Engineer: The target is a cyanobacterial Activator of Hsp90 ATPase homologue 1/2-like C-terminal domain-containing protein: MSKPTFVYVTYIATTIEQLWEAITSESFTQQYWGDQPLQSDWQVGSPVEQVDPEGESQPIGEVLQSEPPHQLAYTFQFFDHTQPSRVRFLLEPSAHQVKLTVIHDRLSAQSDLSNSDRWTLCLADLKRLLELEWVRVA

The starting design is a 67-residue minibinder: RRRRRRRRRENMTREELREAFDTDENEAFNIYNDVFGGDAEEALRRFEELLAEDGERLFETLWERLQ

Folding the sequences together gives this model.
Amino acid sequence: MSKPTFVYVTYIATTIEQLWEAITSESFTQQYWGDQPLQSDWQVGSPVEQVDPEGESQPIGEVLQSEPPHQLAYTFQFFDHTQPSRVRFLLEPSAHQVKLTVIHDRLSAQSDLSNSDRWTLCLADLKRLLELEWVRVA
Amino acid sequence: RRRRRRRRRENMTREELREAFDTDENEAFNIYNDVFGGDAEEALRRFEELLAEDGERLFETLWERLQ
């Protein structure tokens, strides 16, 4: 039985550099990822850590690929799972927008529904923040 | 309640698949990928190609496989 995969495509009216910062910056990820920012130097092989509200960091994975500003991949270990999942971000310019593709695979069946709901909400917030920031600057 | 919306392919009605294709391309792709599988990036590119070429044929093909 194949493991579930989540894929989400969205087009965001922003620059590719701003989108890259939004997915890699501790301060920006804090704004849309449920106040649990990701922290990493984003070099292949480096840990990816998640900081909880009390300020404790916990390793959640390892960087698999980092090609700014186009591709990022890392493993993600859910606490209650035996195997790490994989998160991939693909950023492609498209007309006056950036096409963002998020792929989260190697998921367990028990995490599939809550994971997809969280991604959908967080990515909608990301789009809203980046597009509101664009309007404010203009 | 509706917390377990019909995202699982085994319980999907034809109307639900049509709604996904009409209003939620991400859901339509995830249904497609559950059925055909493989590498997700390649599957997405293929899905987008098929949808652009003949989305109605893609819909019918996917519906037949869900039976």

How does it sit?

Analyst: All structures and binding changes here are model predictions, not observations. Binder helices 2 and 3 lie against the target's strands. On helix 2, N26 and N30 hydrogen-bond to the backbone of target V9 and V7, and F29 rests on V7. On helix 3, L44 meets target V7, V9 and T101, while E41 and E48 form salt bridges with target R88 and K99.

Engineer: What does A40->G do in helix 3? That alanine only grazes target T5, V7 and I103.

Analyst: Predicted affinity decreases, and the variant has no reliable pose. Glycine may destabilize the helix or leave a small gap.

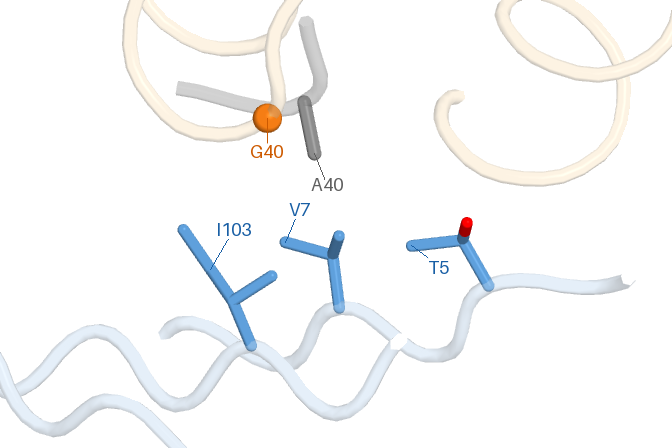
A40->G, overlaid on the earlier pose near target T5, V7 and I103, with the old side chain gray, the new residue orange and target residues blue. The close-ups each come from a single predicted structure, whose polar contacts are dashed; only those that persist from model to model count as bonds in the text.

Engineer: And N30->K + L50->E? N30 bonds to target V7's backbone, while L50, in helix 3, has no lasting target contact.

Analyst: A predicted gain, making this the running best. Neither new residue holds a contact, though binder E41 now reaches target I103. Since a hydrogen bond disappears, the contacts hardly explain the gain.

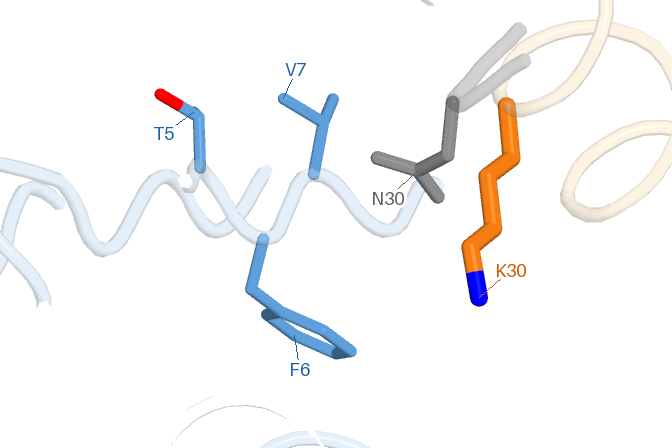
N30->K beside target T5, F6 and V7.

Engineer: What about R9->F + K30->N? Neither the loop arginine nor the lysine engages the target.

Analyst: Predicted binding is weaker. F9 makes no contact, and N30 only brushes target V7 without regaining its hydrogen bond. Either substitution could be responsible.

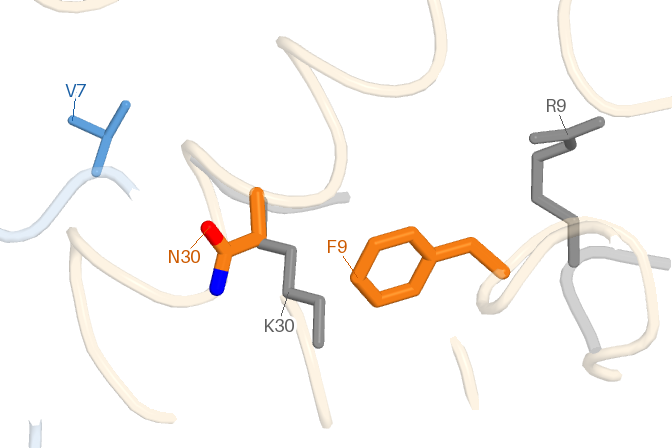
K30->N and R9->F, with target V7.

Engineer: Take N26->L + D39->E. N26 lies against target Y8 and V9 and bonds to V9's backbone; D39, in a loop, has no steady partner.

Analyst: The predicted loss is large, with no dependable pose. Leucine's side chain cannot hydrogen-bond, a plausible cause, although D39 changes too.

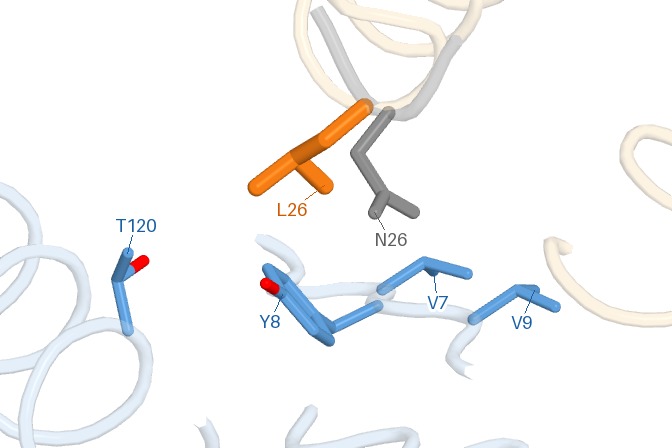
N26->L, overlaid on the earlier pose near target V7, Y8, V9 and T120.

Engineer: How about F29->A + N33->V in helix 2? F29 rests on target V7, and N33 holds no contact.

Analyst: Predicted affinity increases, and this becomes the running best. The binder shifts: V33 nestles against target T5 and V7, A29 just skims V7, and binder D39 gains a salt bridge to target R88. Removing the ring may let valine supply the nonpolar contact from one turn along, but neither substitution is tested alone.

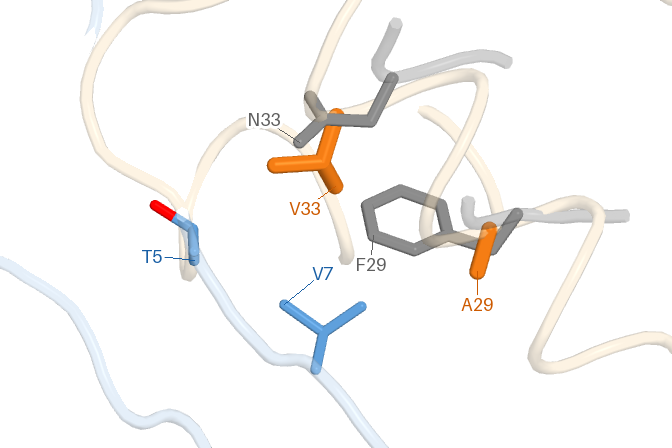
N33->V and F29->A beside target T5 and V7.

Engineer: And E10->G, at a loop position with no target contact?

Analyst: Predicted affinity is essentially unchanged. Glycine makes no contact either, and the running best stays.

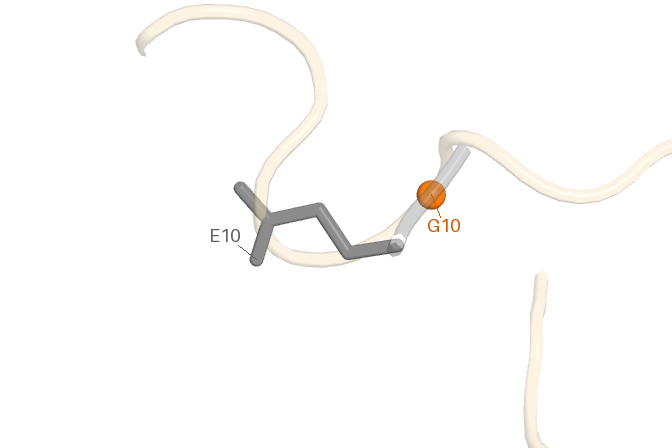
E10->G, with the old binder overlaid on the new pose and no target residue close enough to draw.

Engineer: What follows from E41->K + L44->F? E41 pairs with target R88 and touches L90 and I103; L44 now leans on target V9.

Analyst: This variant is far less likely to bind, by the model, and its placement is uncertain. Lysine probably repels target R88, and phenylalanine may crowd the sheet.

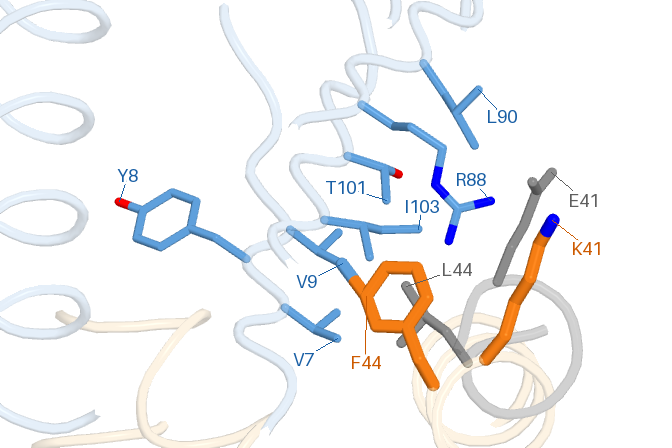
E41->K and L44->F near target V7, V9, R88, L90 and I103.

Engineer: Consider D39->Y + A40->W. D39 pairs with target R88, and A40 lightly touches T5, R88 and I103.

Analyst: Predicted affinity is much lower, and no convincing pose emerges. Tyrosine gives up the charge pair, and tryptophan is probably too bulky so near the sheet.

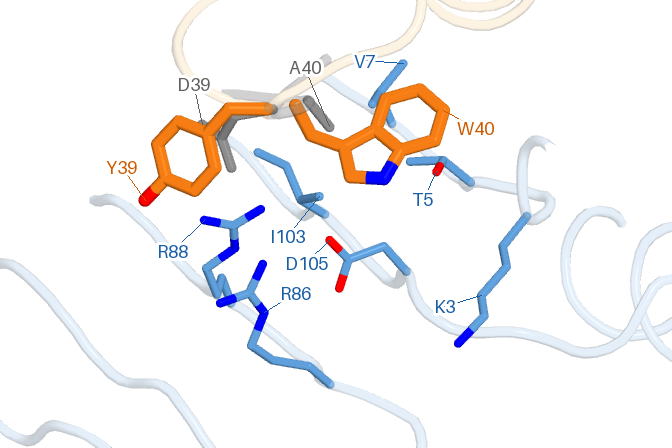
D39->Y and A40->W, overlaid on the earlier pose near target T5, R88 and I103.

Engineer: What of D34->L + E48->D? D34, in helix 2, grazes target T5, and E48 pairs with target K99.

Analyst: That brings a predicted loss. L34 has no contact, while D48 keeps the salt bridge. The pose moves, bringing binder E25 to target Y11 and K99 but taking binder E41 off I103. The shorter aspartate may pull the binder out of position, though L34 could contribute.

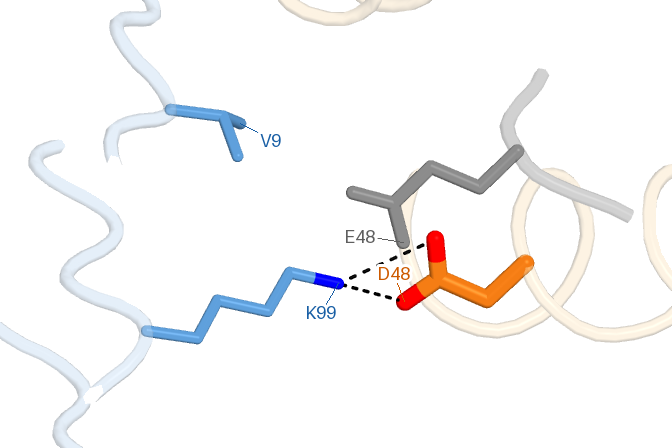
E48->D beside target V9 and K99.

Engineer: And N26->Y + D34->N? N26 still meets target Y8 and V9, backbone bond included, and D34 skims T5.

Analyst: Predicted binding is much weaker. Y26 touches target V9 but loses the hydrogen bond, and binder E41 loses target R88 and I103. N34 bonds to target T5's backbone and binder A40 settles on I103, apparently too little compensation. A large ring may keep helix 2 from seating properly.

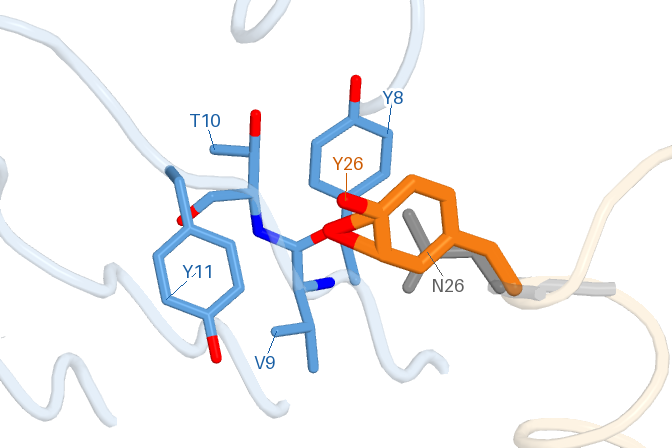
N26->Y beside target Y8, V9, T10 and Y11.

Engineer: How does R8->Y + L44->A fare? R8 is a loop residue without a partner, and L44 contacts target V9.

Analyst: Predicted affinity decreases sharply, leaving no trustworthy pose. Alanine probably leaves a hollow over the target's nonpolar patch, though R8->Y is not separately tested.

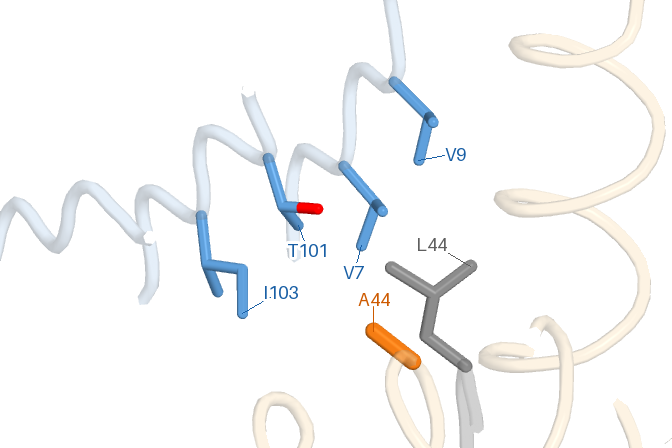
L44->A near target V7, V9, T101 and I103.

Engineer: What about A40->V + E48->I? A40 brushes target T5, R88 and I103, and E48 pairs with K99.

Analyst: A large predicted loss, with the pose unresolved. Isoleucine cannot form the salt bridge, and branched valine may fit poorly where alanine sits.

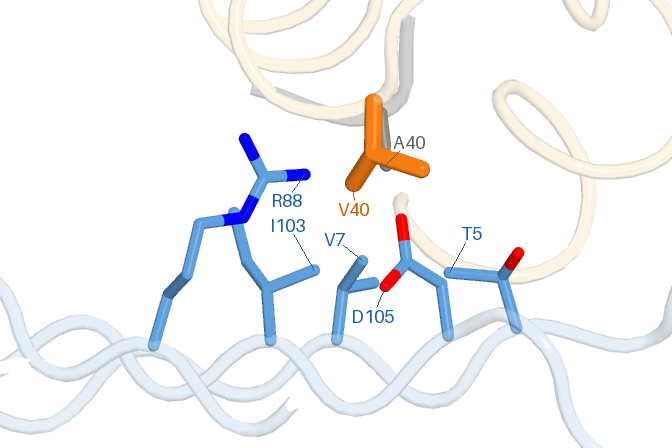
A40->V, overlaid on the earlier pose near target T5, V7, R88 and I103.

Engineer: Take N26->Y + K30->F. N26 has its contacts with target Y8 and V9; in the running best, K30 lies on target V7 and hydrogen-bonds to S116.

Analyst: By the model, the variant is much less likely to bind, and it finds no clear pose. Both polar side chains give way to rings that probably suit the strand's exposed backbone poorly.

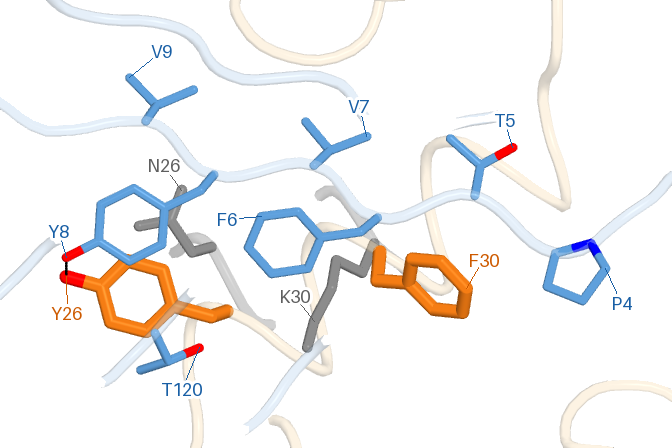
N26->Y and K30->F along target T5, F6, V7, Y8 and V9.

Engineer: And K30->N alone, replacing the lysine that meets target V7 and S116?

Analyst: Predicted affinity is higher, so this is the new running best. N30 touches target V7 and bonds to its backbone, and binder L44 regains V7. The short amide seems well matched to the strand's edge. The earlier loss with this substitution may reflect its companion R9->F, or the pose before F29->A + N33->V.

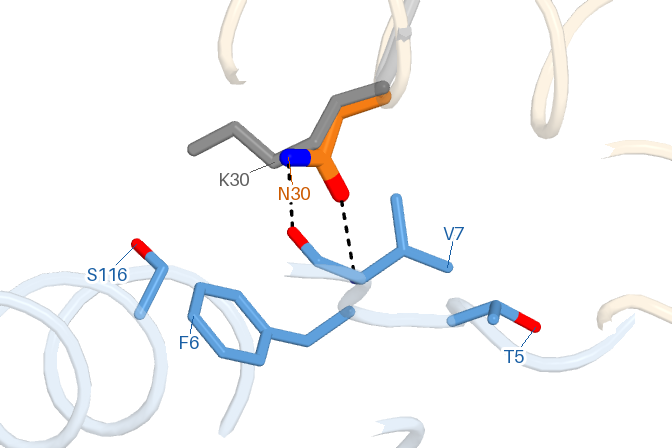
K30->N beside target T5, F6, V7 and S116.

Engineer: What does I31->V do? I31 is in helix 2, without target contact.

Analyst: Predicted binding holds about level. Valine also stays clear of the target, and the substitution is not kept.

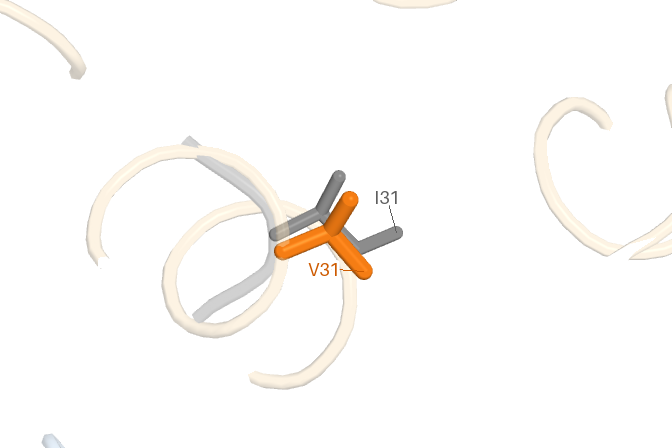
I31->V, with no target residue close enough to draw.

Engineer: And E19->R + E25->Y, in helices 1 and 2? Neither glutamate has a steady target partner.

Analyst: There is no appreciable predicted change, so the running best stands. R19 makes no contact, and Y25 reaches target V9 without evident benefit.

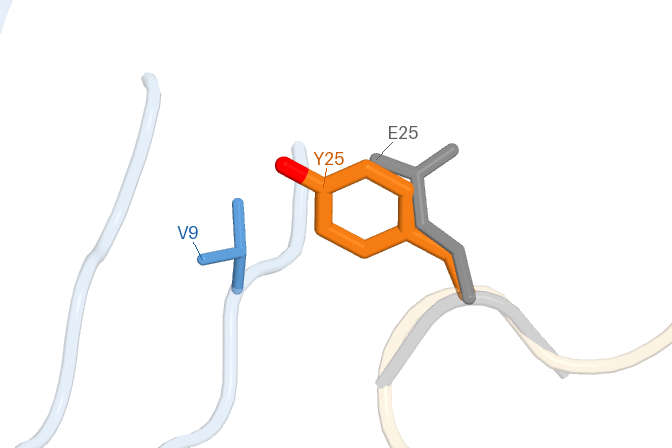
E25->Y beside target V9.

Engineer: Which design is best overall?

Analyst: The one carrying F29->A + N33->V + L50->E, with N30 restored: RRRRRRRRRENMTREELREAFDTDENEAANIYVDVFGGDAEEALRRFEEELAEDGERLFETLWERLQ

Its predicted binding is far stronger than the starting design's, and its modelled interface is confident.

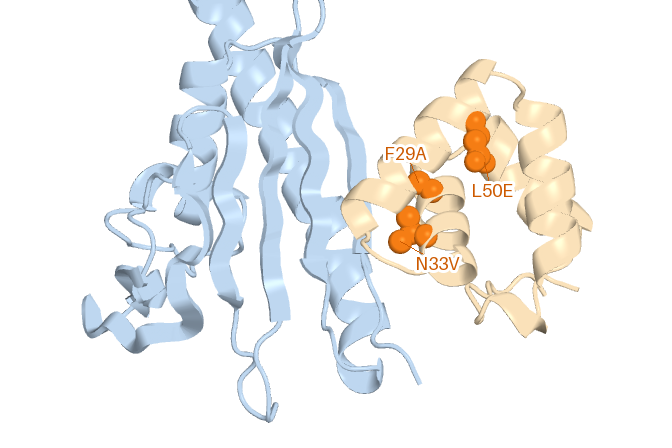
The final complex, with the target pale blue, the binder pale orange and side chains that differ from the start as orange spheres.

Engineer: So what does this target want from a binder?

Analyst: The predictions favor asparagines at binder positions 26 and 30, bonding to the backbone of target V9 and V7. They favor moderate nonpolar side chains, V33 on target T5 and V7 and L44 on V7 and V9, with small alanines at 29 and 40. Acidic residues answer the target's positive charges: D39 and E41 at R88, and E48 at K99. Binder R45 also pairs with target E92, although it lies near the like-charged K99.

They disfavor glycine at 40 and, on evidence from paired substitutions, larger residues there, leucine or tyrosine at 26, phenylalanine or alanine at 44, and removing those acidic charges.